Student: The target is 4957_t:CDS:1 from Glomeromycetes, possibly just one domain of it: MNPSTTLEFMKSCAESSAACINCAQNMRDEGCAQQCRTNAALADCAEKLIALNAPQAINVAQLTIESAKHCNEICCQHQNEHCQACSQAAKNLAESLTHYQTLIKGTH

The starting design is an 80-residue minibinder: NEKKEKAEKKIYELAEEFEELLEEAKKTGDKEAFEELAEILEEIDELMVEIAESSKLQEFLYLLRILLKGFYRAKAAAKQ

Computed backbone of the complex, before any changes:
Amino acid sequence: MNPSTTLEFMKSCAESSAACINCAQNMRDEGCAQQCRTNAALADCAEKLIALNAPQAINVAQLTIESAKHCNEICCQHQNEHCQACSQAAKNLAESLTHYQTLIKGTH
Amino acid sequence: NEKKEKAEKKIYELAEEFEELLEEAKKTGDKEAFEELAEILEEIDELMVEIAESSKLQEFLYLLRILLKGFYRAKAAAKQ
Repeated sequence: MNPSTTLEFMKSCAESSAACINCAQNMRDEGCAQQCRTNAALADCAEKLIALNAPQAINVAQLTIESAKHCNEICCQHQNEHCQACSQAAKNLAESLTHYQTLIKGTH
Repeated sequence: NEKKEKAEKKIYELAEEFEELLEEAKKTGDKEAFEELAEILEEIDELMVEIAESSKLQEFLYLLRILLKGFYRAKAAAKQ
């Protein structure tokens, strides 16, 4: 996988992680905040493993896709700007990592 | 080899410029500052293809992880 494509996956992970941390810091709903912190942790881990081209990246990406879909569903129900930004970044991350898995599985 | 070395040097120069501009963007919060930072990331992205077989590739990806983390966290905070 070329480094430019790798960087695109890393960007989506970093953006979602940052948006979710910001959302969790500004949110009153502790259950939603905890989901945002969970997604941020998984996105950060996925970013690292993708950069290393680690074989474990495909499994962590799957966990992150699932987490990002939940984060998108929960955050889109809140009208504030932080939650909407987190929701959109999580949706983009799930789509990006789905593409990552297709690319990795298709080249092996 | 000469192309790889030039690209490596340019990426380090762009990363240094990025770090300096990021500190300015954090202070001002200006949308234009973050747009300039995004342009630098795009320039680095284009140079990454030239270093695909570099022994320093992992060092550059680690550096980029740090730059990306700083960029997106600052951008999110700037929106308040």

How does it sit on the target?

Tutor: Mostly through its third helix. Binder L57, L61, L64 and L68 cover a largely nonpolar patch around target P3, L7 and M10, while binder Y72 lies against target K11, A14 and E15. From the second helix, binder D45 hydrogen-bonds to target S4 and forms a salt bridge with target K11. These structures and all the changes in binding are computed, not measured.

Student: The first trial changes L to V at position 57, where the leucine rests on target P3. Would ordering it be expected to give me a better binder?

Tutor: No, an equivalent one is predicted. Valine still reaches target P3, so a smaller nonpolar side chain seems sufficient. The starting sequence remains the working design, on which mutations are made.

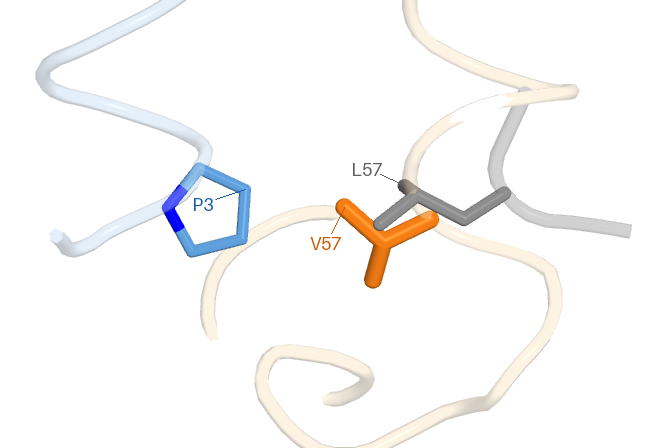
L to V at position 57 beside target P3, with the old side chain gray, the new one orange and target residues blue. Only one of the repeated predictions is pictured each time, with dashes for its possible hydrogen bonds; a bond that most other predictions lack is treated as absent in the text.

Student: Next come A to E at position 76 and K to E at position 79. The alanine touches target N22, and the lysine, in a loop, grazes target E81. Is the predicted binding weaker?

Tutor: Yes, weaker. Binder E76 meets target A18 and A19 and hydrogen-bonds to N22, while binder E79 has no lasting partner. The added contacts don't explain the loss.

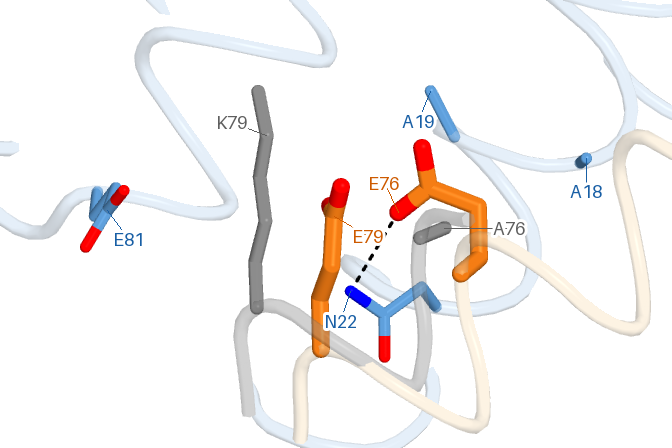
A to E at position 76 and K to E at position 79, with target A18, A19, N22 and E81.

Student: What about L to R at position 57 with L to F at position 64? Those leucines touch target P3 and L7, respectively. Is the modelled affinity better?

Tutor: No, it is predicted to be poorer. The arginine only brushes target P3 and T6, the phenylalanine meets target L7 and K11, and binder D45 loses its hydrogen bond. Either the charge or the bulk may disturb this patch.

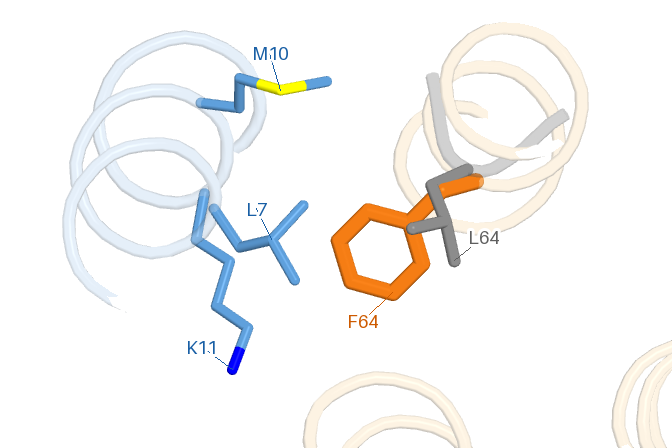
L to F at position 64, with target L7, M10 and K11.

Student: In the third helix, take R to A at position 65 and I to E at position 66. The arginine lies against target M10, E47 and K48; the isoleucine has no stable contact. Is this variant predicted to bind less well?

Tutor: No, better, and it becomes the working design. Binder A65 still touches target E47, while binder E66 forms a salt bridge with target K48 and binder Y62 settles against that lysine. Removing a positive charge beside it and adding a negative one probably helps, though the two effects can't be separated.

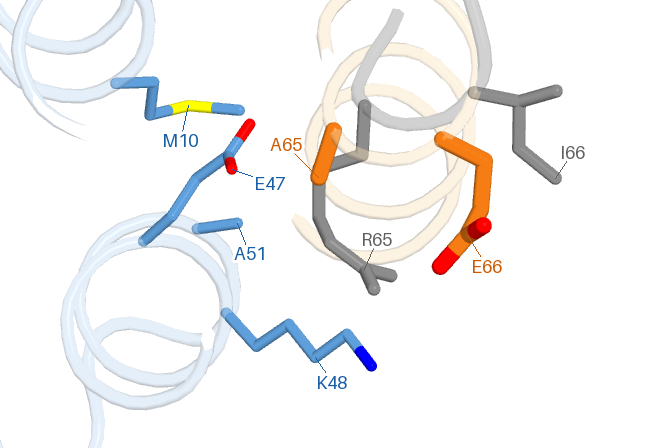
R to A at position 65 and I to E at position 66, with target M10, E47, K48 and A51.

Student: Binder A52, in a loop, touches target P3, and binder L61 now touches target T6, L7, M10 and A51. Should I expect a better binder from A to I at position 52 with L to I at position 61?

Tutor: No, a far worse one is predicted. Binder I52 loses its contact, I61 keeps only target A51, and binder D45 loses both polar links. Isoleucine branches near the backbone and may fit poorly at either site.

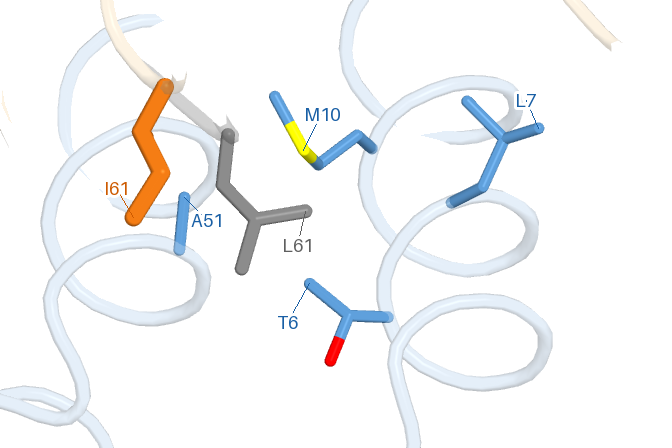
L to I at position 61, with target T6, L7, M10 and A51.

Student: I wonder whether L to M at position 61, on that same patch, weakens the predicted binding.

Tutor: It comes out equivalent, so the working design stays. Methionine keeps target T6, M10 and A51, probably because a flexible nonpolar chain can mimic leucine. Binder D45 loses its salt bridge without evident cost.

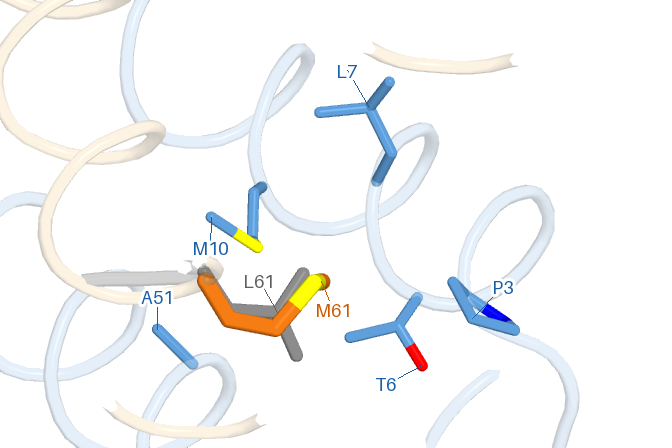
L to M at position 61, with target P3, T6, L7, M10 and A51.

Student: Binder Y72 covers target K11, A14 and E15, and binder A76 meets target N22. Does Y to V at position 72 with A to E at position 76 improve the computed affinity?

Tutor: No, the prediction is far poorer. Valine touches target A14 and A18 but leaves K11 and E15, and glutamate touches target A18. Losing the broad ring may matter, but this glutamate also appeared in an earlier losing pair.

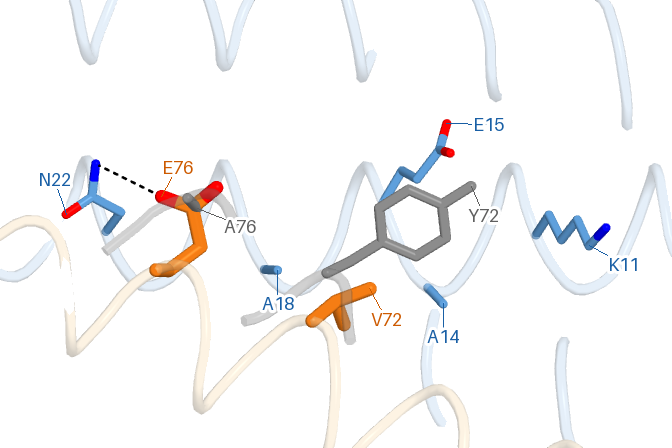
Y to V at position 72 and A to E at position 76, with target K11, A14, E15, A18 and N22.

Student: Then K to N at position 69, where the third-helix lysine sits near target K48. Is that modelled to bind less well?

Tutor: No, better, and the mutation joins the working design. Asparagine hydrogen-bonds to target E47. That bond and the relief of repulsion between lysines probably outweigh the loss of binder E66's salt bridge.

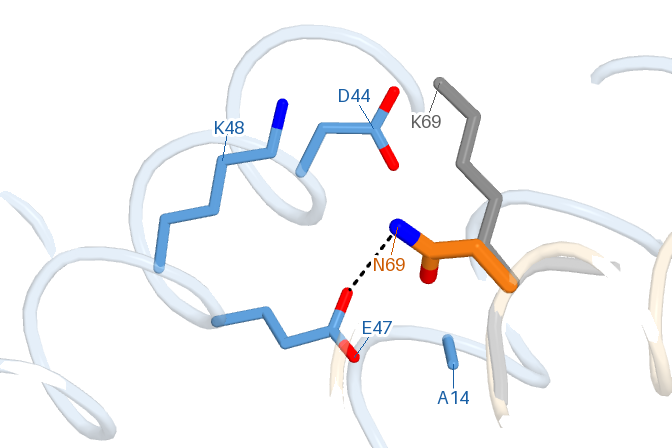
K to N at position 69, with target A14, D44, E47 and K48.

Student: Suppose I order A to K at position 7, a first-helix site with no regular contact, plus N to Q at position 69, which bonds to target E47. Is a better binder predicted?

Tutor: No, a worse one. Binder K7 finds no partner, and Q69 keeps the bond to target E47. Binder E66 regains its salt bridge while D45 loses its own. The longer amide may shift the helix, though neither mutation is tested alone.

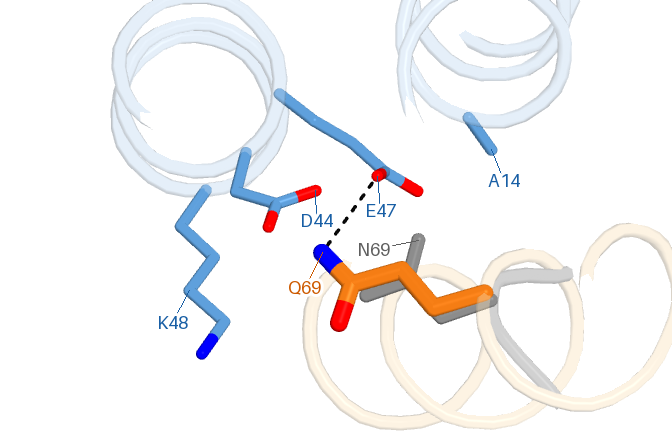
N to Q at position 69, with target A14, D44, E47 and K48.

Student: Can you tell me whether L to K at position 61, amid target T6, L7, M10 and A51, makes a weaker binder in the predictions?

Tutor: Yes, far weaker. Lysine keeps target T6 and A51 but loses L7 and M10, and both polar links from binder D45 go. This nonpolar patch probably resists burying a charge.

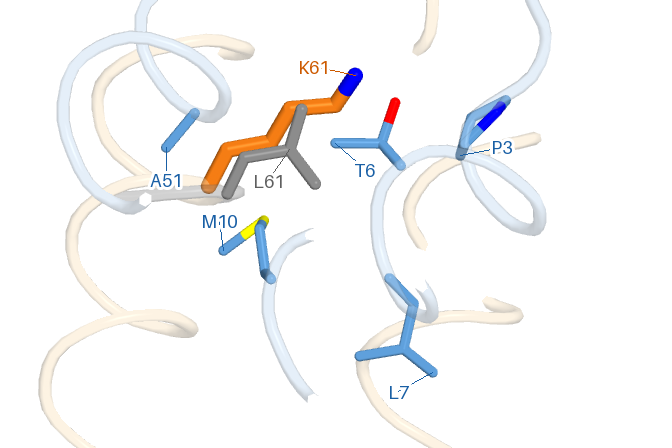
L to K at position 61, with target P3, T6, L7, M10 and A51.

Student: Binder M48, in the second helix, touches target L7, and binder L57 touches target P3. Does M to K at position 48 with L to F at position 57 give better predicted affinity?

Tutor: No, much poorer. Both new side chains meet target P3, while binder A52 loses it and D45 loses both polar links. Crowding around the proline or the added charge could be responsible.

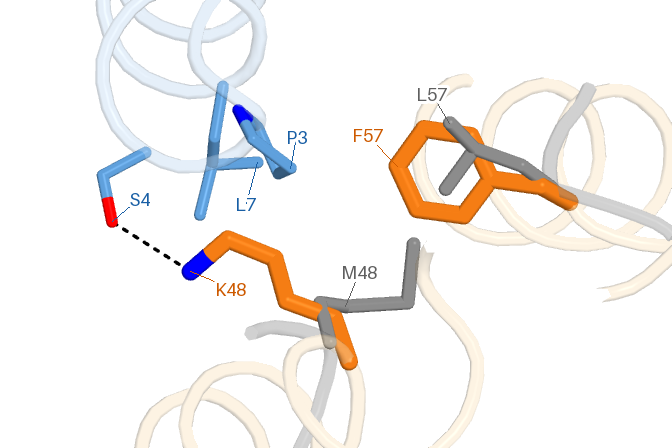
M to K at position 48 and L to F at position 57, with target P3, S4 and L7.

Student: Now L to W at position 61, on the patch around target M10, and A to F at position 65, against target E47. Is this expected to bind less well?

Tutor: Yes, far less well. Tryptophan keeps the leucine's partners and adds target P3; phenylalanine meets target E47 and K48. However, binder L57 leaves target P3, binder Y62 leaves target K48, and binder D45 loses its salt bridge. The large rings may displace their neighbours.

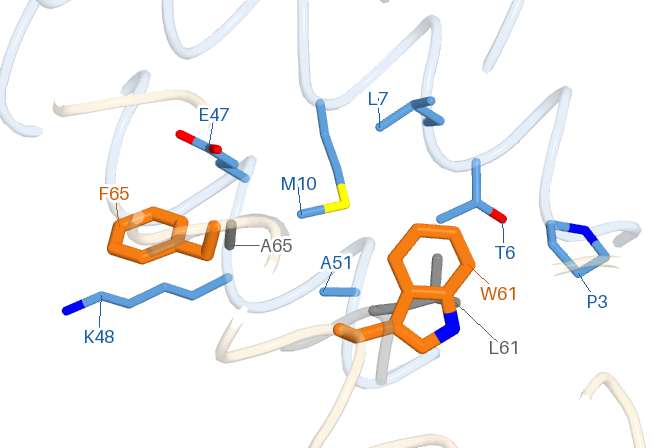
L to W at position 61 and A to F at position 65, with target P3, T6, L7, M10, E47, K48 and A51.

Student: Binder Q58, in the third helix, leans on target L52. Would Q to H at position 58 be predicted to give me a better binder?

Tutor: No, an equivalent one, so it isn't kept. Histidine retains target L52, adds N53 and hydrogen-bonds to the backbone of A51. These gains may merely replace interactions with water.

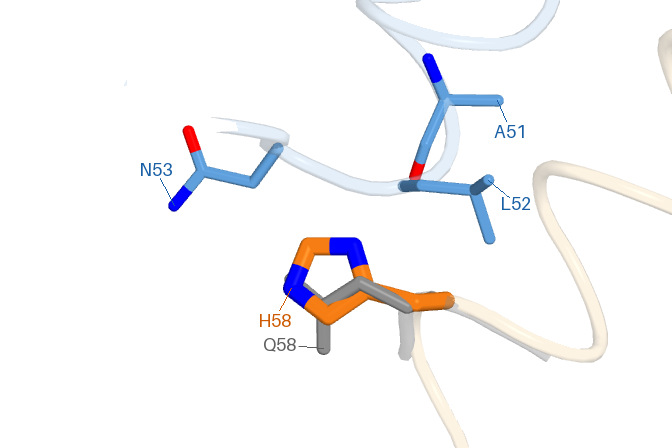
Q to H at position 58, with target A51, L52 and N53.

Student: The binder's terminal glutamine has no settled contact. I wonder whether Q to N at position 80 weakens the modelled binding.

Tutor: Not weaker, just equivalent, and glutamine stays. Asparagine hydrogen-bonds to target N22, but a bond from a presumably mobile chain end may be worth little.

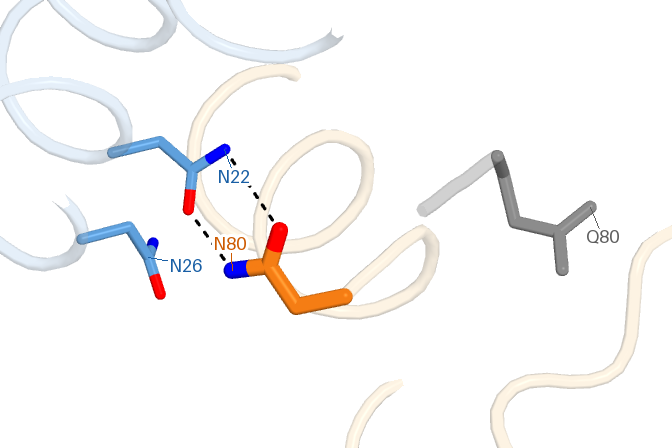
Q to N at position 80, with the old binder laid onto the new pose near target N22 and N26.

Student: Binder L68 rests on target M10 and K11, and binder Y72 on target K11, A14 and E15. Does L to M at position 68 with Y to H at position 72 raise the predicted affinity?

Tutor: No, it falls. Methionine keeps the same partners, histidine loses target K11, and binder D45 loses its hydrogen bond. Either replacement might loosen the fit around that lysine.

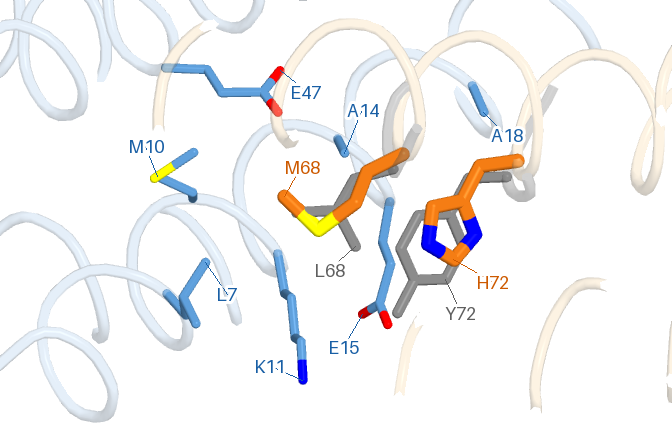
L to M at position 68 and Y to H at position 72, with target residues including M10, K11, A14 and E15.

Student: Binder R73, in the third helix, touches target A18 and forms a salt bridge with target D44. Is R to L at position 73 predicted to bind less well?

Tutor: No, just as well, so arginine remains. Leucine covers target A18 and I21, and binder N69 gains a hydrogen bond to target D44, plausibly offsetting the lost bridge.

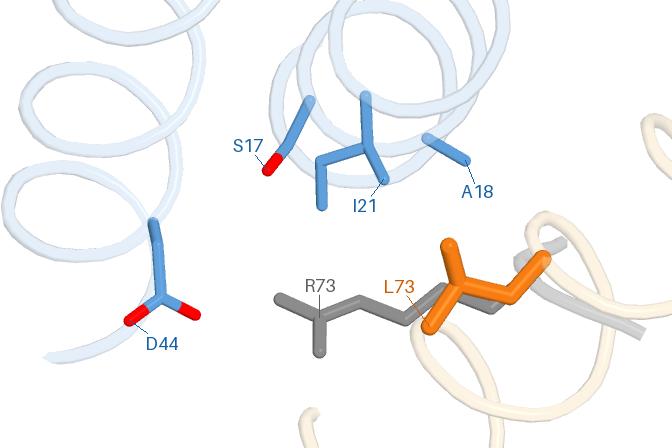
R to L at position 73, with target S17, A18, I21 and D44.

Student: What if I order L to M at position 68 alone, against target M10 and K11? Should I expect a better binder?

Tutor: No, a worse one is predicted. Those contacts persist, but binder D45 again loses its bond to target S4. Leucine's shape seems to matter here, so the earlier paired loss can't simply be blamed on histidine.

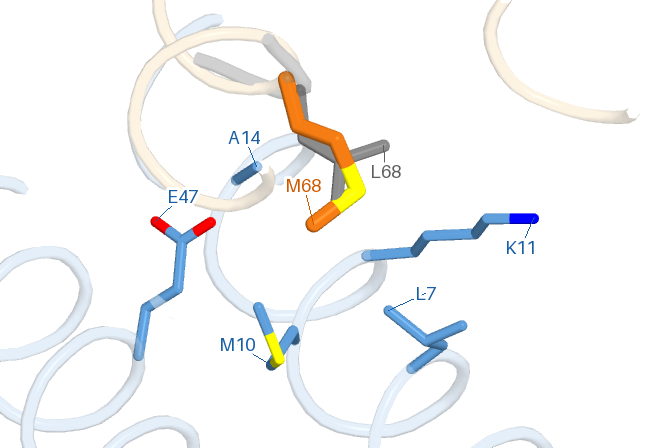
L to M at position 68, with target L7, M10, K11, A14 and E47.

Student: Binder A76 now touches target A18 and N22. Might A to N at position 76 weaken the computed binding?

Tutor: It is predicted to be equivalent, and alanine stays. Asparagine touches the same residues, suggesting room for a modest neutral side chain.

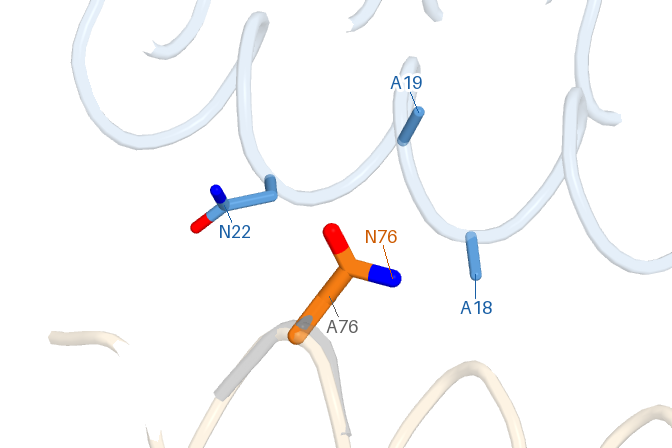
A to N at position 76, with target A18, A19 and N22.

Student: Consider L to I at position 61 with Y to R at position 72. The leucine touches target T6, L7, M10 and A51, and the tyrosine target K11, A14 and E15. Is the predicted affinity better?

Tutor: No, far poorer. The binder can't be placed reliably, so there are no contacts to interpret. Altering two broadly packed sites together may remove too much support.

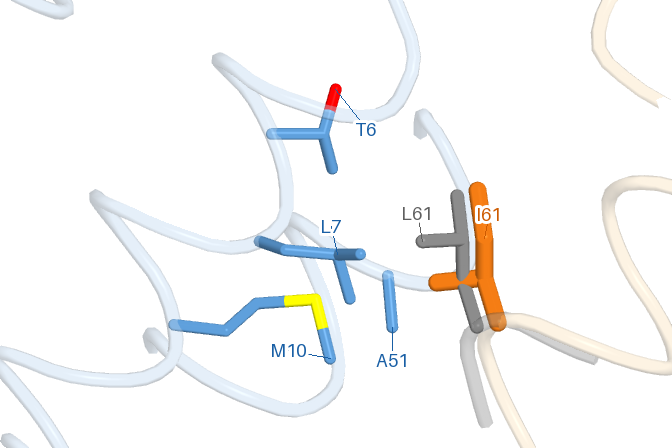
L to I at position 61, with target T6, L7, M10 and A51.

Student: Which design is best overall?

Tutor: The one carrying R to A at position 65, I to E at position 66 and K to N at position 69. It is predicted to bind better than the start, with a confidently modelled interface: NEKKEKAEKKIYELAEEFEELLEEAKKTGDKEAFEELAEILEEIDELMVEIAESSKLQEFLYLLAELLNGFYRAKAAAKQ

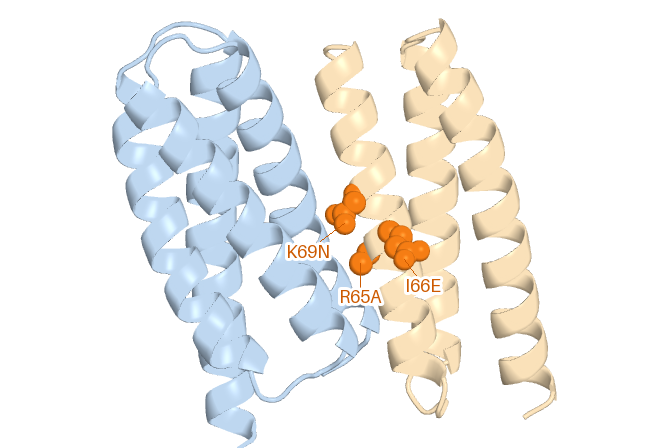
The final complex, with the target pale blue, the binder pale orange and the mutated side chains as orange spheres.

Student: So what does this target want from a binder?

Tutor: The predictions favor a medium-sized nonpolar side chain at binder position 61, leucine or methionine, and leucine at 68. Leucine or valine serves at 57. They also favor keeping binder M48, L64 and Y72, though these are only changed in pairs, and D45, whose hydrogen bond to target S4 disappears in many losing variants.

Near target E47 and K48, they favor removing the binder's positive charges, with alanine at 65 alongside glutamate at 66, and asparagine at 69. Position 73 accepts arginine or leucine, and 76 alanine or asparagine.

They argue against lysine at 61 and, less certainly because the mutations come paired, against isoleucine there, glutamate at 76 and new large rings in the central interface. Extra contacts alone don't ensure better predicted binding, especially when existing ones are lost.